# Side-chain substitutions at a nanobody interface with the LSEI_1046 ACT domain

The target is the ACT domain of the UPF0735 ACT domain-containing protein LSEI_1046 from Lacticaseibacillus paracasei.

Target sequence: VISLMLHHDRGILSEVLTTMSQVQASIVTINQNIPIHNWASVVMSFDISALQGTLDDLVTKLGDIRGVSDVHLVSV

Starting nanobody, numbered sequentially along the chain: QVQLQESGGGLVQAGGSLRLSCAASGYTDGILETGWYRQAPGKEREFVAAILDNGITNYADSVKGRFTISRDNAKNTVYLQMNSLKPEDTAVYYCAAIVDGPYGIEQYWGQGTQVTVSS

Here is the predicted structure of the unmutated complex.
């Protein structure tokens, strides 16, 4: 499970989804909390059976996306 | 709002093929990813395959080389071609879409279609 903060802006979610797909981290569920000041908390569960690389690398890559912050790997 | 309708499930012999369809209606312009998931009795729902709006596809290891996901934009329909079916592929198959909606991120699920593979 990954949690992150996402700025409510066009294209940011698409970059998150593309980044996850490129490392074969496949989303199962995705939920957004109510936005506060144009930022929303997002929680994703995902399948890592085919993951390329490490979970830490994925967290770093997601955090490098403009408009994404506070990326945390939340254990199940 | 997005509505998803699965079709194409059924009973098939091991080694056979099926093609599942997921027809989307409503706010389809906001769909960023459409995927297939499956759930066998007593098991957790698992990822099968997904296609992003930019055309990138992703597959679970257990189906690579056997299943192909594709999209027909004119029909707003995503397909899952399932070849070389095995009894362990037996499950209810669900279509789901991730949408960048006017009120944020939304995920929609279809009702599911039963696929049964007999040995």
């Amino acid at each position: 499970v990954i949690s992150l903060m996402l700025h409510h802006d066009r294209g940011i979610l698409s970059e998150v989804l593309t980044t996850m797909s490129q490392v074969q981290a496949s989303i199962v569920t995705i939920n957004q909390n109510i936005p506060i000041h144009n930022w929303a908390s997002v929680v994703m569960s995902f399948d890592i059976s085919a993951l390329q690389g490490t979970l830490d690398d994925l967290v770093t890559k997601l955090g490098d996306i403009r408009g994404v912050s506070d990326v945390h790997l939340v254990s199940v | 709002q997005v509505q998803l309708q699965e079709s194409g499930g059924g009973l098939v012999q091991a080694g056979g093929s099926l093609r599942l369809s997921c027809a989307a209606s409503g706010y389809t312009d906001g769909i960023l990813e459409t995927g297939w998931y499956r759930q066998a009795p007593g098991k957790e729902r698992e990822f099968v395959a997904a296609i992003l709006d930019n055309g990138i596809t992703n597959y679970a290891d257990s189906v690579k080389g056997r299943f192909t996901i594709s999209r027909d934009n004119a029909k707003n329909t995503v397909y899952l071609q399932m070849n070389s079916l095995k009894p362990e592929d037996t499950a209810v198959y669900y279509c789901a879409a991730i949408v960048d909606g006017p009120y944020g991120i939304e995920q929609y699920w279809g009702q599911g279609t039963q696929v049964t593979v007999s040995s």

All structures and binding outcomes here are computational predictions, and none has been measured.

## The helix-facing surface and its surroundings

In round 1, the L52F and G104H variant is predicted to be a far weaker binder than the starting design, which remains the running best. In CDR2, Leu52 rests against target Leu17, Thr18 and Ser21, while Gly104 in CDR3 only grazes the target. An aromatic ring may crowd the helix, but the variant cannot be placed reliably, and neither substitution can be blamed alone.

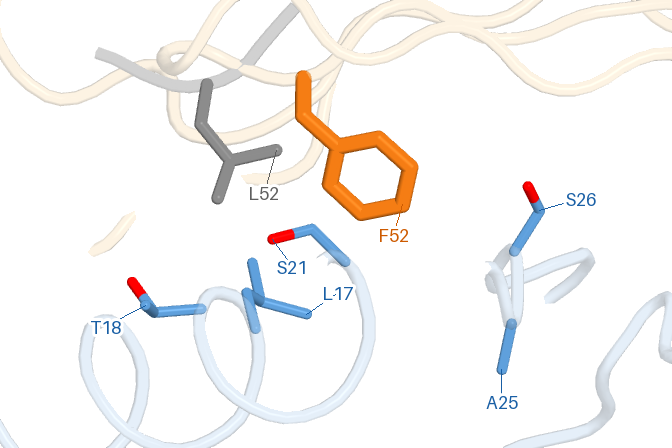
L52F beside target Leu17, Thr18 and Ser21, with the old side chain gray, the new one orange and target residues blue. Only one of the repeated predictions is pictured each time, with dashes for its possible hydrogen bonds; some don't hold up in repeat predictions, and the text doesn't count them.

Round 2 introduces N54S and I98M, and the predicted outcome is a steep decline. Binder Asn54 originally hydrogen-bonds to target Thr18, and Ile98 in CDR3 lies against target Leu17, Ile27 and Ile30. Serine may be too short and methionine too flexible, although no dependable complex emerges to show this.

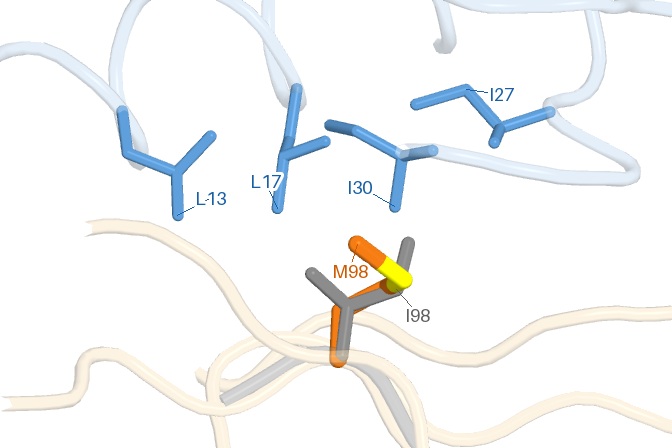
I98M overlaid on the earlier pose, near target Leu13, Leu17, Ile27 and Ile30.

When introduced in round 3, L52Y, I56W and Q107V severely impair modelled binding. Two large rings replace Leu52 and the lightly touching Ile56 beside the target helix. Valine also lacks the amide through which Gln107 in CDR3 hydrogen-bonds to the backbone of target Val28 and Ile30. The variant's placement is uncertain, and any of these changes could matter.

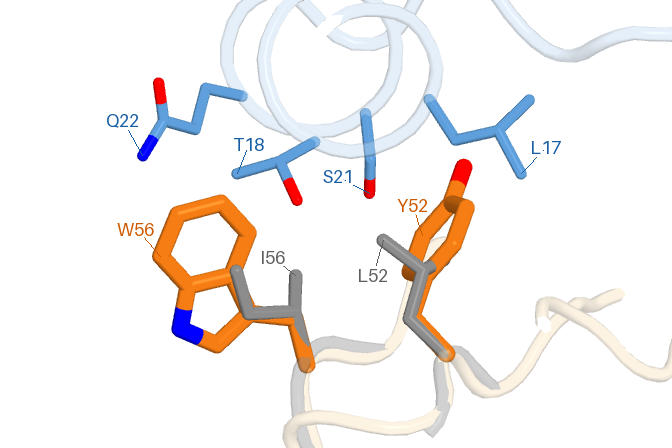
L52Y and I56W overlaid on the earlier pose, beside target Leu17, Thr18, Ser21 and Gln22.

In round 4, T57Q yields a binder expected to grip about as firmly as the running best. Neither side chain at this CDR2 position keeps a steady target contact, which probably explains the tolerance. The starting design is retained.

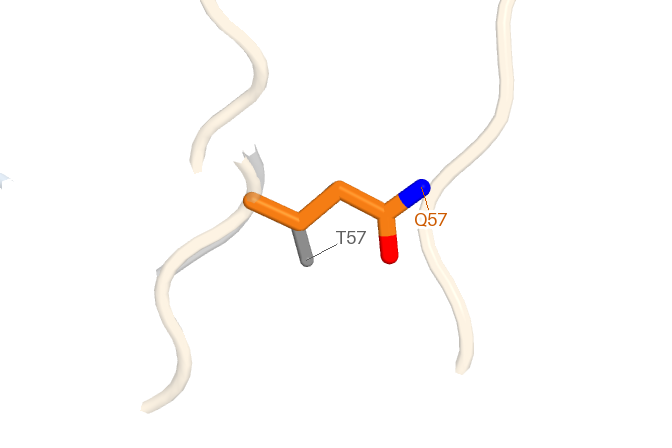
T57Q, with no target residue near enough to be drawn.

## The target's His8 loop and Arg10

Predicted binding after D100Y, in round 5, is improved. Asp100 in CDR3 only brushes target Leu13, whereas Tyr100 lies against target His8, Asp9, Arg10 and Leu13 and hydrogen-bonds to His8. Target Arg10 also gains a salt bridge to binder Asp53, a hydrogen bond to the Asp29 backbone and packing with Leu32. A broad ring with a polar tip appears to suit this mixed surface, and D100Y is carried forward.

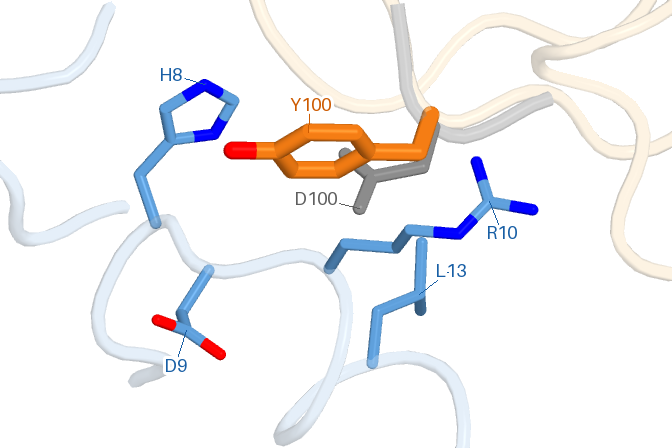
D100Y beside target His8, Asp9, Arg10 and Leu13.

The round 6 variant, with D53G, Y100G and P102N, is computed to underperform the running best by a wide margin. The glycines remove both the tyrosine ring and the carboxylate paired with target Arg10, while replacing Pro102 may loosen CDR3. No reliable bound structure is obtained.

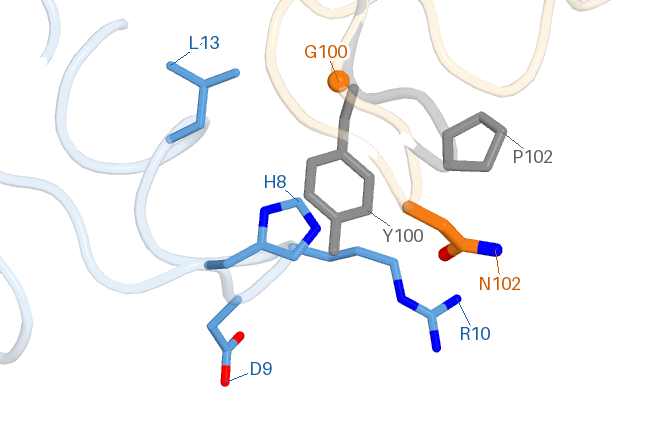
Y100G and P102N near target His8, Asp9, Arg10 and Leu13.

## The CDR1 contacts and the target's strands

In round 7, the E33Y and Y59W variant is predicted to be a weaker binder than the running best. Glu33 in CDR1 and Tyr59 in CDR2 scarcely reach the target. Tyr33 now hydrogen-bonds to the backbone of target Ile27, and the Trp59 backbone bonds to target Gln24, which loses its bond to binder Lys64. These contacts do not clearly explain the decline.

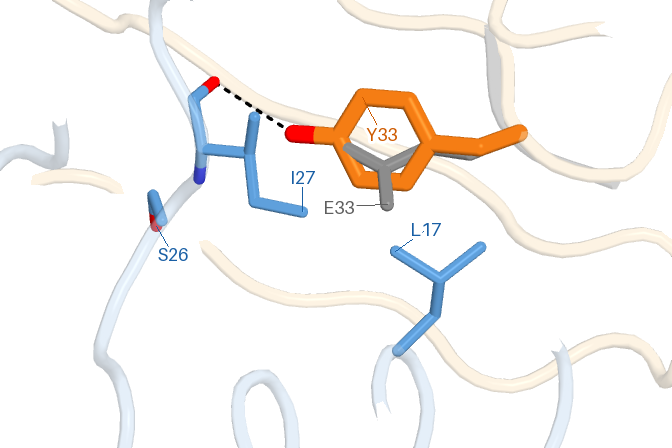
E33Y beside target Leu17, Ser26 and Ile27.

Round 8 combines E33W and Q107L, and the modelled result is a sharp decline. Trp33 makes only glancing contact. Leu107 still touches target Ile30 but loses glutamine's hydrogen bonds to the backbone of target Val28 and Ile30, and some packing by binder Phe47, Leu52 and Asp61 disappears. The strand's backbone plausibly needs a polar partner, though Q107L is not tested alone.

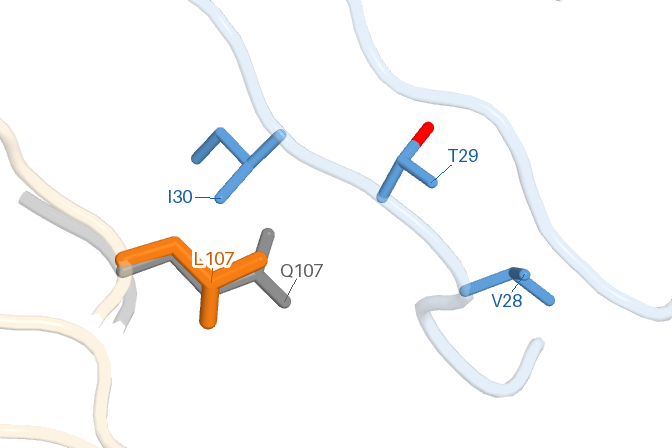
Q107L against target Val28, Thr29 and Ile30.

Introduced together in round 9, L32I and E33M impair predicted binding. Ile32 keeps leucine's contacts with target Arg10, Leu13 and Leu17 and adds Ser14, while Met33 hardly engages. Gains and losses elsewhere are mixed, leaving no evident cause.

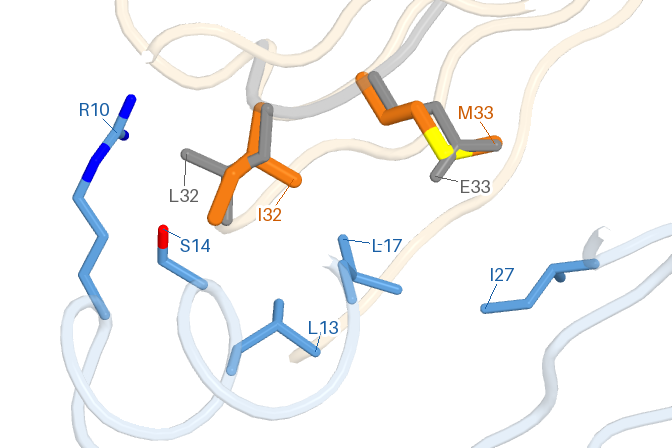
L32I and E33M near target Arg10, Leu13, Ser14, Leu17 and Ile27.

In round 10, Y59W with I105Y yields a binder expected to grip far less firmly. Trp59 has no lasting contact. Ile105 in CDR3 sits among target Leu13, Ile30, Gln32 and Val42; tyrosine gives up Ile30 and Val42 and hydrogen-bonds to the backbone of target His7 and Asp9. Binder Tyr100 meanwhile loses its bond to target His8. The new polar contacts may be poor compensation for lost hydrophobic packing.

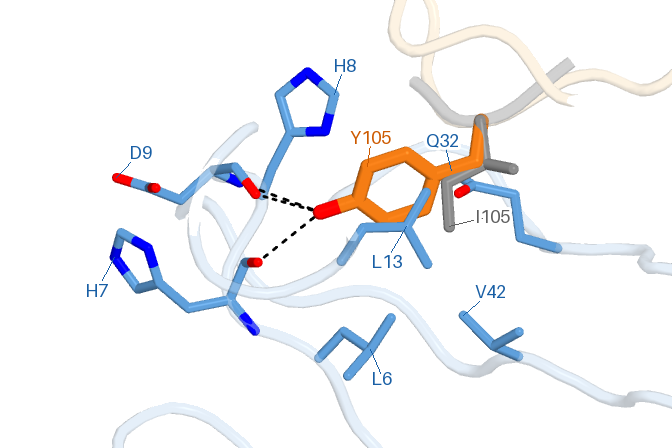
I105Y among target Leu6, His7, His8, Asp9, Leu13, Gln32 and Val42.

Computed binding after L32I, I98R and Y100N, in round 11, is greatly reduced. Arginine brings a charge to the hydrophobic patch that binder Ile98 covers, and asparagine offers much less surface than Tyr100. Both are plausible liabilities, but the complex is too uncertain to confirm either.

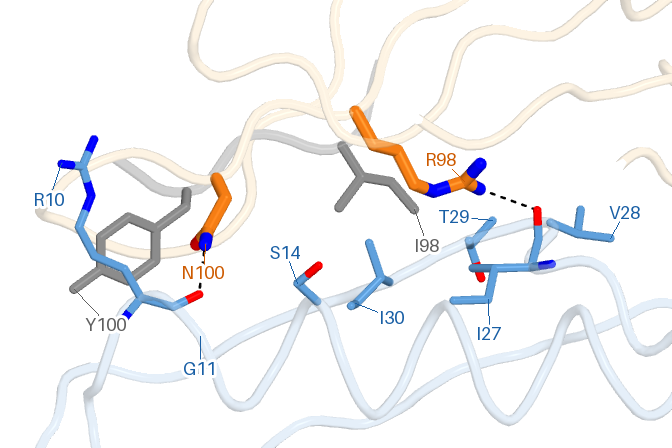
I98R and Y100N with target Arg10, Ser14, Ile27 and Ile30.

In round 12, the E33R variant parallels the running best in predicted binding. Unlike glutamate, Arg33 hydrogen-bonds to the backbone of target Ile27, but contacts with target Asp47, Ser21 and Gln24 are lost elsewhere. The effects may cancel, and the running best still carries only D100Y.

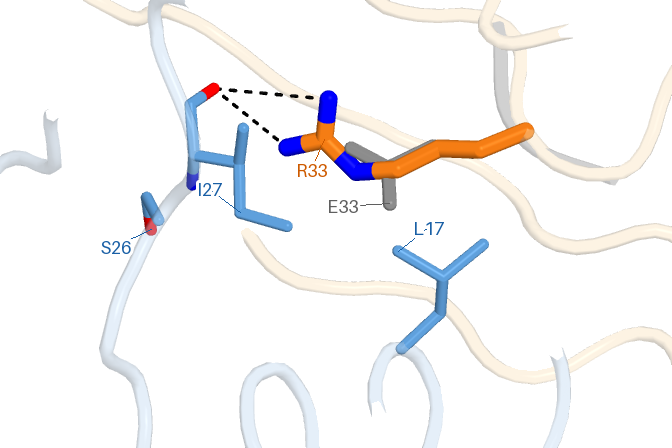
E33R beside target Leu17, Ser26 and Ile27.

## The hydrophobic patch and its rim

In round 13, the Y100K and I105N variant is predicted to be a far weaker binder. Both original side chains press against target Leu13, and their charged or polar replacements probably cover it poorly. No trustworthy bound arrangement is found.

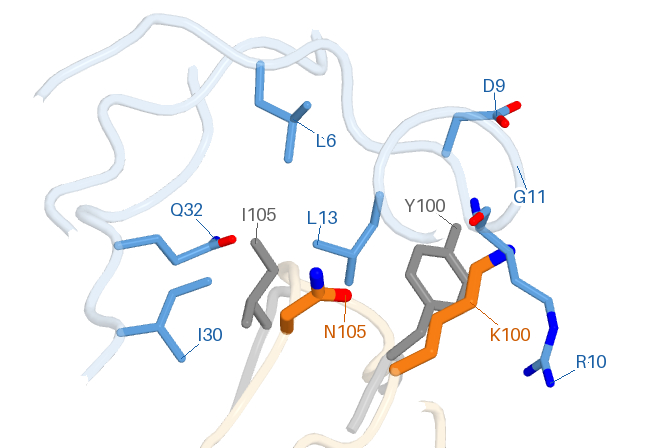
I105N and Y100K overlaid on the earlier pose, near target Arg10, Leu13, Ile30 and Gln32.

Round 14 introduces L52D and G101S, and the computed outcome is a large decline. Aspartate puts a charge where Leu52 meets target Leu17, while serine may restrict CDR3 near target His8. Without a reliable placement, both explanations remain conjecture.

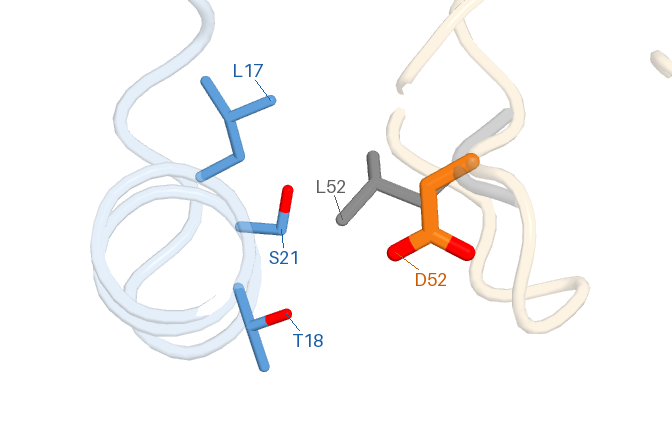
L52D overlaid on the earlier pose, beside target Leu17, Thr18 and Ser21.

When introduced in round 15, I56L and G104L improve modelled binding. Leu56 skims the target helix much as isoleucine does. Leu104, replacing a glycine with little contact, settles against target Leu6 and His8 and hydrogen-bonds to His8 through its backbone. This added packing is the likelier cause, although it is not isolated. Both substitutions join the running best.

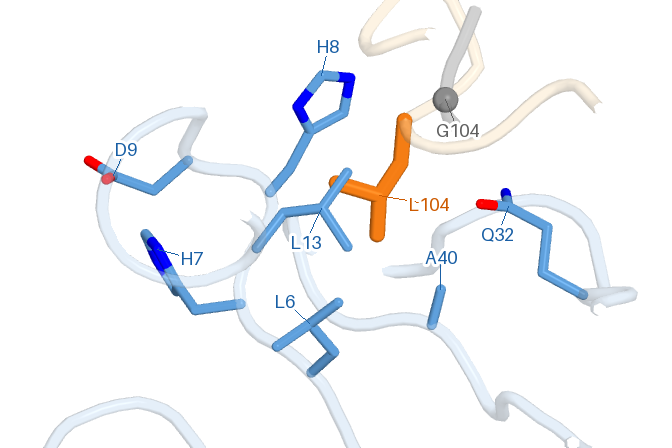
G104L near target Leu6, His8, Leu13 and Gln32.

In round 16, I98V yields a binder predicted to grip less firmly than the running best. Valine, one carbon smaller, keeps contact with target Ile30 but loses Leu17 and Ile27. Isoleucine's reach appears necessary to span helix and strand, and Ile98 stays.

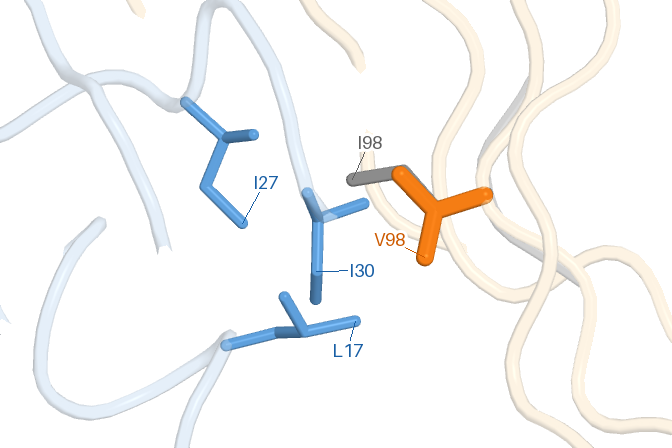
I98V against target Leu17, Ile27 and Ile30.

Predicted binding after L32E, E33R and T57I, in round 17, is improved, and all three are kept. Glu32 gives up leucine's contacts with target Ser14 and Leu17 but forms a salt bridge with Arg10. Arg33 lies against target Leu17 and Ile27 and hydrogen-bonds to the Ile27 backbone. Ile57 makes no steady contact, where threonine grazes target Ser21. Since E33R alone is neutral in an earlier background, the gain may come from the salt bridge or from cooperation, with Arg33 covering the Leu17 surface that Glu32 vacates.

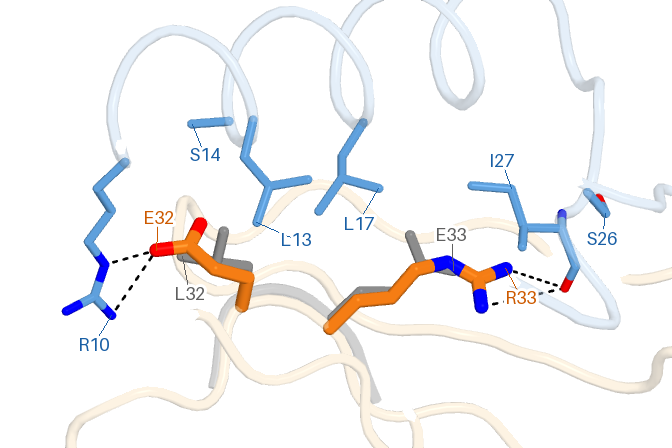
L32E and E33R beside target Arg10, Leu13, Leu17 and Ile27.

## The interface as a whole

The best design carries L32E, E33R, I56L, T57I, D100Y and G104L. Its interface is confidently modelled, and it is predicted to bind far better than the starting nanobody.

Final sequence: QVQLQESGGGLVQAGGSLRLSCAASGYTDGIERTGWYRQAPGKEREFVAAILDNGLINYADSVKGRFTISRDNAKNTVYLQMNSLKPEDTAVYYCAAIVYGPYLIEQYWGQGTQVTVSS

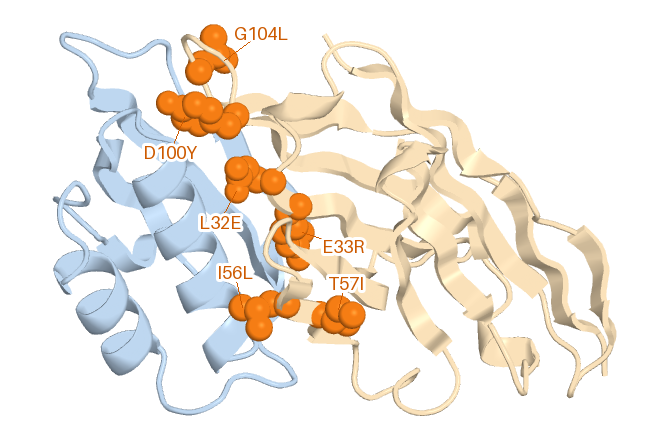
The final complex, with the target pale blue, the binder pale orange and side chains that differ from the start as orange spheres.

The predictions favor a branched aliphatic center: binder Ile98 across target Leu17, Ile27 and Ile30, binder Leu52 on the helix, and binder Ile105 beside target Leu13. At the target's His8 loop they favor Tyr100, the only gain traced to a single substitution. Binder Leu104 may help nearby, although its packing is not among the final design's main contacts.

Around this center, the favored polar groups have specific partners. Binder Gln107, Tyr37 and Arg33 bond to the target strand's backbone, binder Asn54 to target Thr18, and binder Glu32 to target Arg10. Binder position 57 appears tolerant.

The predictions argue against shortening Ile98. With less certainty, because the substitutions come in groups, they also disfavor rings or a negative charge at binder position 52, methionine or arginine at 98, tyrosine or asparagine at 105, aliphatic residues at 107, and loss of the ring at 100. An extra hydrogen bond does not by itself promise better predicted binding, particularly when existing packing is lost.